The target was an ABM domain-containing protein from Pseudomonadota, possibly a single domain of a longer chain. Its binding site spanned helices, strands and a loop, mixing hydrophobic patches with charged side chains.

Target sequence: MTTGTNMINVLTRFKAQSGKEKALLELLKSLVQPTRNELGCVKYELHQENEKQGHFIFIKSFVDHAAFEKHQNTGHFKRLKKEMPELIAQEPEIIILSRHA

The starting design was a helical minibinder of 94 residues: MTFLEELVRLYSAVRRASRAVGDGADDARRTRRFLRYARRFLRRLRREHPEHAETVDELLRALRRAERRFERATSARGYRAALRYLALNMMFLF

Structure prediction before any mutation:
Amino acid sequence: MTTGTNMINVLTRFKAQSGKEKALLELLKSLVQPTRNELGCVKYELHQENEKQGHFIFIKSFVDHAAFEKHQNTGHFKRLKKEMPELIAQEPEIIILSRHA
Amino acid sequence: MTFLEELVRLYSAVRRASRAVGDGADDARRTRRFLRYARRFLRRLRREHPEHAETVDELLRALRRAERRFERATSARGYRAALRYLALNMMFLF
């Protein structure tokens, strides 16, 4: 398969405000299925760090930059943009990844 | 380096600058210097990636709003809030 050379792979790490862990989790979960339904979405997984309540990770892959930009204009992403700032303790960490295997 | 990688590099620097506010007596001067760096970074990025000019222009507008917040601020908390405003506007590009 040749589509992997243009892929966008991103890891995003979230930390919830104390007392907002469940609310943040529910918001982040609400993105999973709608994002997986986007044509250019290859992977969209939500994880919680073991032994760290309220610490969540998205592992995301999109076929190319255009697909990634389209994701950012969806209704489900706009909801995240509106609601997330009041639930997080700090701005999320963003890591761009290259897949080697 | 790709446009996205450059943006993440700036975003990470904004996060670090925000978290470093309150470490010393020169918070205002260091924050002002960082905001000037961020402006130069975005202007360079606009020149090098004209295909992304609209996105960079949106960020330059967000930066101007962050600069105004900084100018009104009188405390470490206010300087940090100005930098966090910029970070929030950037994070939704990822």

All structures and outcomes here were predicted by computer, and no binding was measured.

The binder's first helix lay against target Ile8, Phe68 and the stretch from Gln90 to Ile96. Its fourth helix met target Phe77, Lys81, Met84 and the loop around Glu91. Each variant was compared with the parent sequence, meaning the best design up to that point.

The first variant had lysine in place of Leu93, a fourth-helix residue whose backbone hydrogen-bonded to target Gln72. The mutation seemed to help predicted binding, and the variant became the parent sequence. Lysine made the same backbone bond, so the contacts did not explain the gain.

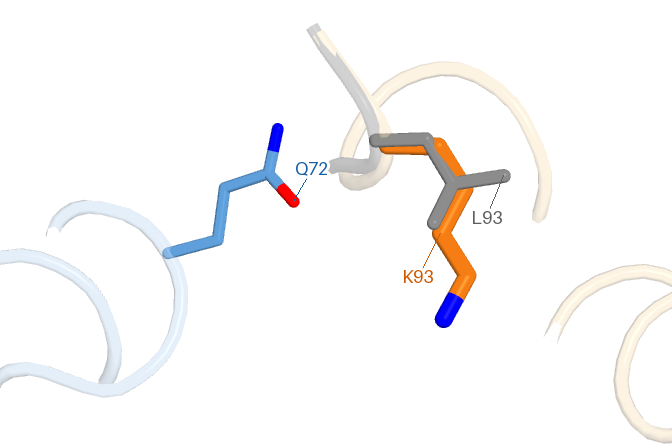
Lysine (orange) in place of binder Leu93 (gray), with target Gln72 in blue. Dashes in these pictures mark polar contacts in a single prediction; the text goes by what most predictions agree on, which may be fewer bonds.

Next came valine in place of Leu4, which rested against target Ile8, Phe68 and Ile96 from the first helix. Grafting it onto the parent sequence greatly loosened the predicted grip. Valine touched target His65 and Ile96 but missed Ile8 and Phe68, and binder Glu5 lost contact with Ile96. The shorter side chain probably could not fill this hydrophobic patch.

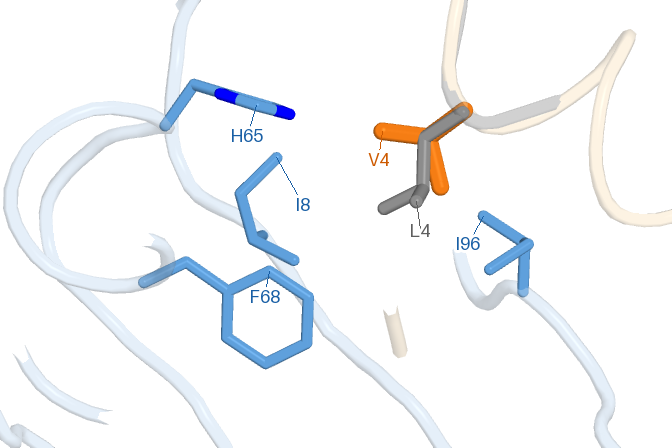
Valine in place of binder Leu4, with target Ile8, His65, Phe68 and Ile96.

One variant combined tyrosine in place of Phe3, phenylalanine in place of Val8 and phenylalanine in place of Met91. On the target, the first had grazed His65, the second had met Ile94 and Ile96, and the third Met84 and Pro92. Predicted affinity was neither clearly raised nor lowered, and the parent sequence stayed. Binder Tyr3 settled against His65, Phe8 kept the same partners, and Phe91 added target Thr12, Phe14 and Ile94. Binder Glu5 and Tyr11 lost packing, however, so gains and losses may have cancelled.

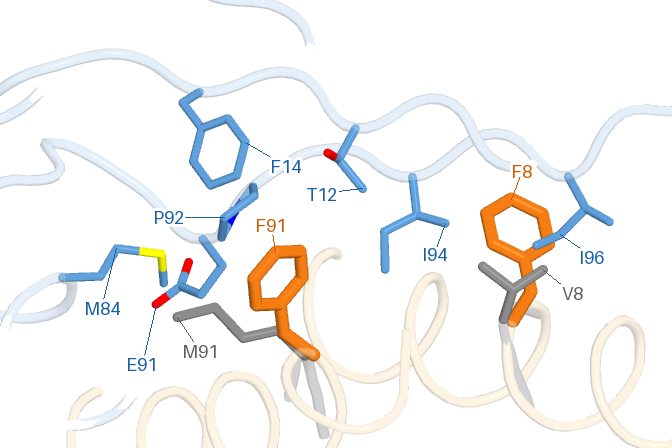
Phenylalanines in place of binder Met91 and Val8, with target Thr12, Phe14, Met84, Pro92, Ile94 and Ile96.

Histidine in place of Phe92 altered a fourth-helix ring that lay against target Phe77, Lys81 and Met84. Modelled binding worsened. Of those partners, histidine retained only Lys81, suggesting that a smaller, more polar ring covered this largely hydrophobic surface poorly.

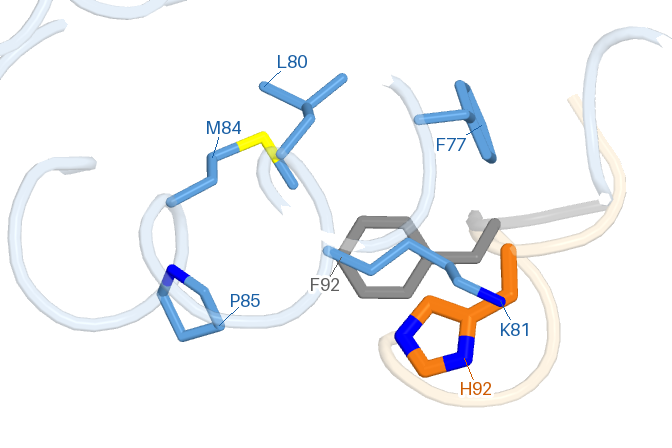
Histidine in place of binder Phe92, with target Phe77, Leu80, Lys81, Met84 and Pro85.

Alanine in place of Arg33 removed a charge from the second helix, where the arginine had made no lasting target contact. With this mutation, the target was predicted to find the binder an essentially unchanged partner, and it was not kept. Alanine also stayed clear of the target, which probably accounted for the result, although binder Arg15 stopped packing against target Glu91.

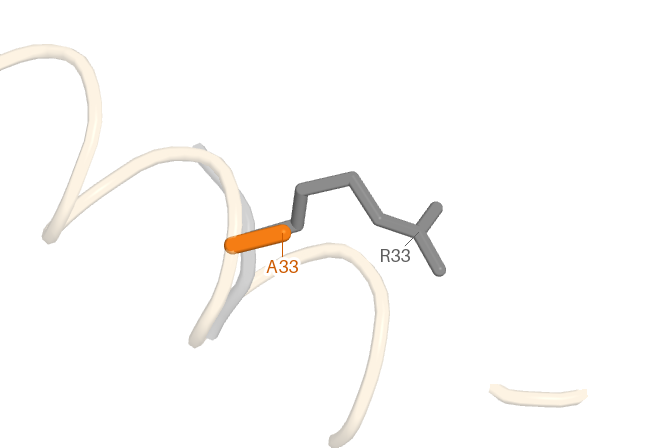
Alanine in place of binder Arg33, with no target residue near enough to be drawn.

Leucine in place of Phe92 offered an aliphatic side chain where the ring had met target Phe77, Lys81 and Met84. In the prediction, this seemed to hurt binding. Leucine reached only Lys81, and binder Leu88 lost its contact with target Pro85. Hydrophobic character alone was apparently insufficient, and the breadth of the ring probably mattered too.

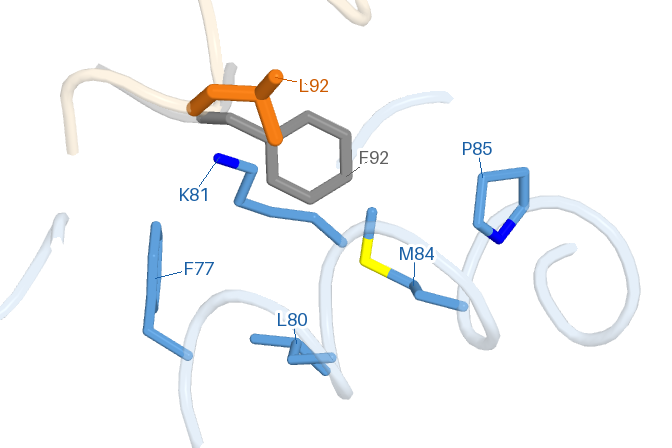
Leucine in place of binder Phe92, with target Phe77, Leu80, Lys81, Met84 and Pro85.

Tyrosine in place of Arg84 changed a fourth-helix residue that leaned on target Glu91. Adding it to the parent sequence loosened the computed grip. Tyrosine contacted target Gln90 and Glu91, and binder Ser18 gained a hydrogen bond to Glu91, but binder Glu5 and Val8 lost their contacts with target Ile96 and Ile94, respectively. Removing a positive charge beside a glutamate was a plausible cost.

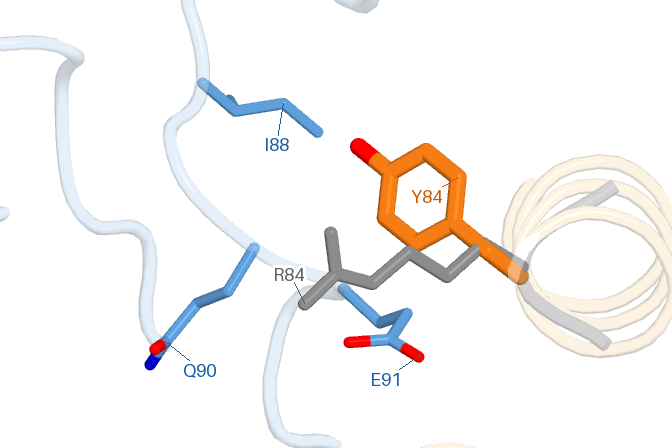
Tyrosine in place of binder Arg84, with target Ile88, Gln90 and Glu91.

Tyrosine in place of Phe92 added a hydroxyl to the ring that touched target Phe77, Lys81 and Met84. Relative to the parent sequence, expected affinity was about level, and phenylalanine stayed. Tyrosine packed only against Lys81 but also hydrogen-bonded to that residue's backbone. This bond, which histidine and leucine had lacked, may have offset the lost packing.

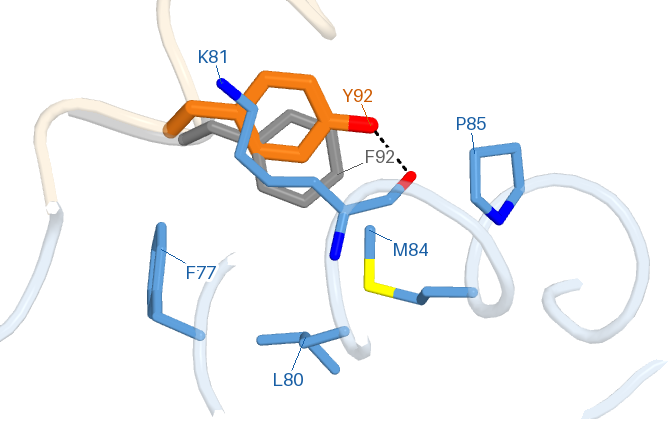
Tyrosine in place of binder Phe92, with target Phe77, Leu80, Lys81, Met84 and Pro85.

Lysine in place of Ser18 lengthened a first-helix side chain that had no consistent contact with the target. Predicted binding improved, and the variant became the parent sequence. Lysine lay along target Glu91 and formed a salt bridge with it, while binder Arg84 gained a hydrogen bond to the backbone of target Pro85. Length and positive charge together probably let lysine engage the acidic loop residue as serine could not.

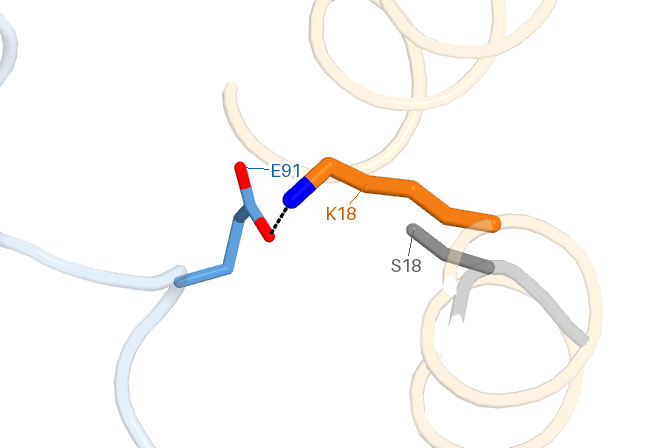
Lysine in place of binder Ser18, with target Glu91.

Leucine in place of Lys93 restored the original residue at the position whose backbone bonded to target Gln72. The model made this binder a looser partner, so lysine remained. The backbone bond again survived and offered no explanation. Both directions of the swap had now favored lysine, perhaps because a polar side chain suited a position that made no packing contact with the target.

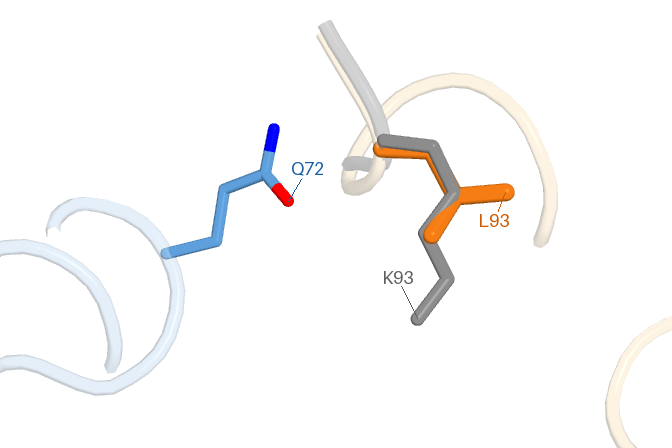
Leucine in place of binder Lys93, with target Gln72.

Another variant carried leucine in place of Val8, threonine in place of Val14 and phenylalanine in place of Leu86. Val8 had touched target Ile94 and Ile96, while the others, in the first and fourth helices, had no stable target contacts. The set seemed to help computed binding, and all three mutations entered the parent sequence. Leu8 met the same isoleucines, Thr14 and Phe86 stayed off the target, and binder Ala87 lost contact with target Glu91. Leucine may have fitted the strand more snugly, or the other mutations may have adjusted the binder's fold, but none was tested alone.

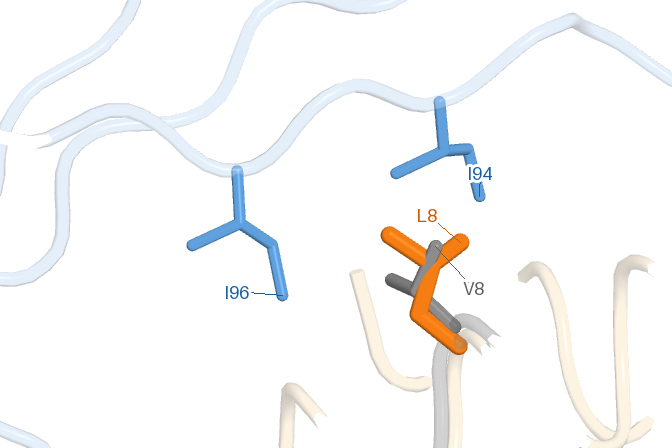
Leucine in place of binder Val8, with target Ile94 and Ile96.

Aspartate in place of Phe92 replaced a ring that by then contacted target Phe77, Lys81, Met84 and Pro85. Grafted onto the parent sequence, it weakened the predicted hold on the target. Aspartate touched only Lys81 and formed no salt bridge with it. A short, charged side chain was probably a poor match for the nonpolar neighbors.

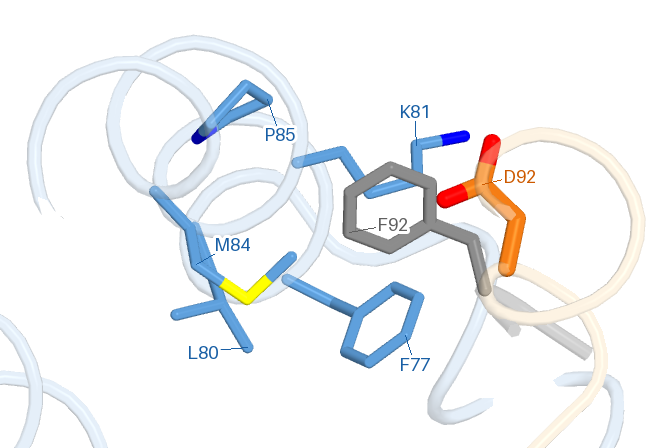
Aspartate in place of binder Phe92, with target Phe77, Leu80, Lys81, Met84 and Pro85.

Leucine in place of Phe94 changed the binder's C-terminal residue, which rested on target Ile94 and hydrogen-bonded through its backbone to target Lys60. Modelled binding held, and the mutation was not adopted. Leucine kept the Ile94 contact but lost the Lys60 bond, while binder Tyr11 gained contact with target Glu91. The bond therefore appeared dispensable in this setting.

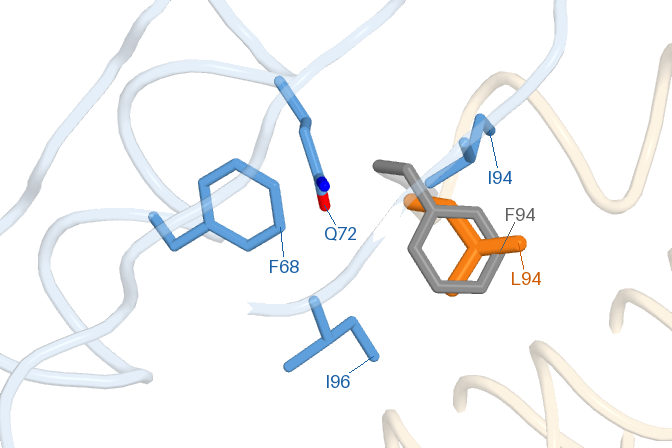
Leucine in place of binder Phe94, with target Phe68, Gln72, Ile94 and Ile96.

Valine in place of Phe94 put a still smaller residue at the position that had met target Ile94 and Lys60. The target was expected to find this variant a looser partner. Like leucine, valine kept Ile94 and lost the Lys60 bond, so those contacts did not distinguish the two. Its shorter, beta-branched side chain may have buried too little surface.

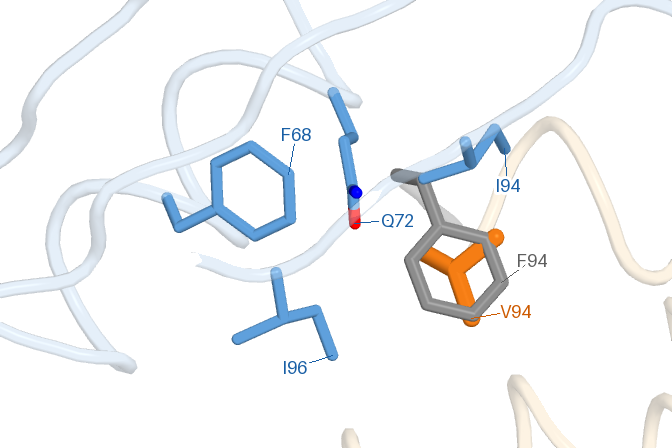
Valine in place of binder Phe94, with target Phe68, Gln72, Ile94 and Ile96.

Histidine in place of Lys93 revisited the residue whose backbone bonded to target Gln72. The mutation seemed not to matter for predicted binding, and lysine was retained. Histidine preserved the bond. Because histidine is polar but mostly uncharged at neutral pH, the result suggested that polarity mattered more here than a full positive charge.

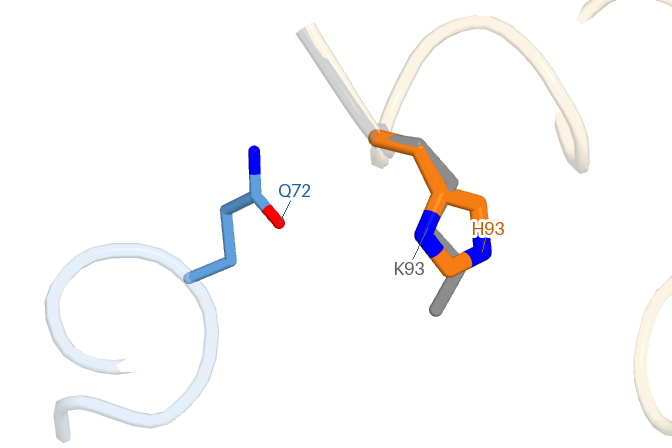
Histidine in place of binder Lys93, with target Gln72.

Phenylalanine in place of His52 changed a binder loop residue that sat against target His65. Introducing it left the modelled grip about the same, and the parent sequence stood. Phenylalanine also met His65, so either ring appeared able to supply this contact.

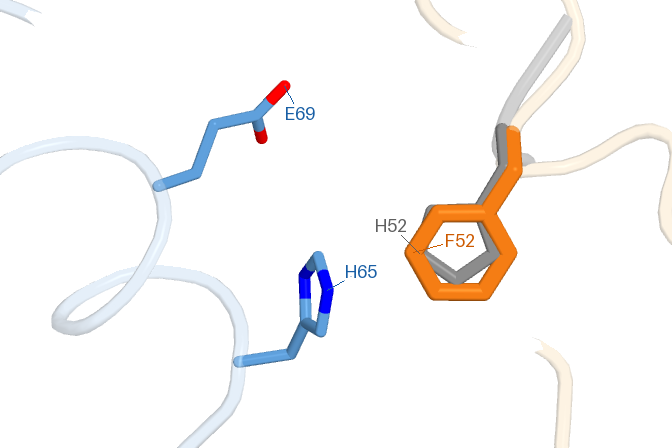
Phenylalanine in place of binder His52, with target His65 and Glu69.

A further variant joined phenylalanine in place of Leu4, arginine in place of Met91 and isoleucine in place of Lys93. Leu4 had contacted target Ile8, His65 and Phe68, Met91 had touched target Met84 and Pro92, and the Lys93 backbone had bonded to target Gln72. Predicted affinity was sharply lowered. Phe4 now met target Val10, His65, Phe68 and Ile96, Arg91 hydrogen-bonded to target Gln72 and Asn73, and Ile93 lay against target Ile94. Binder Arg15, His52 and Phe92 also lost contacts. A charge at the hydrophobic site of Met91 may have displaced the end of the fourth helix, but the loss could not be assigned to any single mutation.

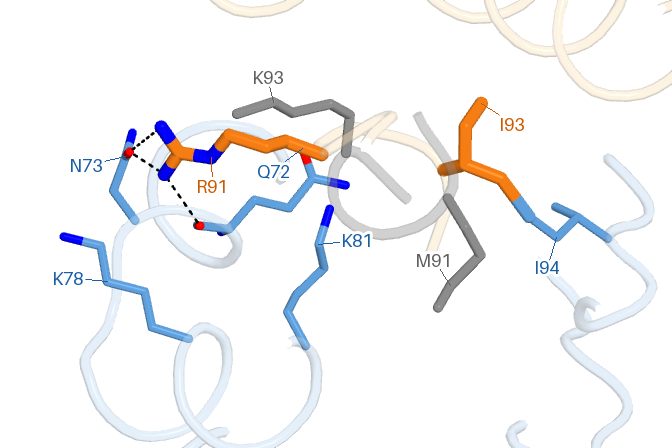
Arginine in place of binder Met91 and isoleucine in place of Lys93, with the old binder laid onto the new pose beside target Gln72, Asn73, Lys78, Lys81 and Ile94.

The best design overall carried leucine in place of Val8, threonine in place of Val14, lysine in place of Ser18, phenylalanine in place of Leu86 and lysine in place of Leu93. Its predicted binding was far better than that of the starting design, and its interface was modelled with confidence.

Final sequence: MTFLEELLRLYSATRRAKRAVGDGADDARRTRRFLRYARRFLRRLRREHPEHAETVDELLRALRRAERRFERATSARGYRAALRYFALNMMFKF

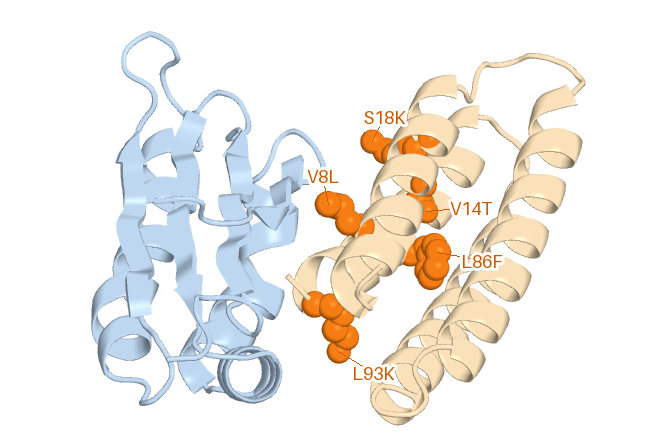
The whole final complex, with the target in pale blue, the binder in pale orange and side chains that differ from the start as orange spheres.

Taken together, the predictions favored hydrophobic contacts from both the first and fourth helices. In the first, binder Leu4 reached target Ile8 and Phe68, and Leu8, adopted only as part of a set, covered target Ile94 and Ile96. In the fourth, binder Met91 lay against target Met84 and Pro92, and position 92 did best with phenylalanine or tyrosine beside target Lys81. The terminal position 94 accepted phenylalanine or leucine.

The predictions also favored long, positive side chains at binder positions 18 and 84, around target Glu91, and lysine or histidine at position 93. Binder Tyr11 and Arg15 hydrogen-bonded to the backbone of the target loop but were never varied, while positions 33 and 52 tolerated the mutations tried. The choices to avoid, on these predictions, were valine at 4 or 94, histidine, leucine or aspartate at 92, tyrosine at 84, leucine at 93, and the combination of Phe4, Arg91 and Ile93.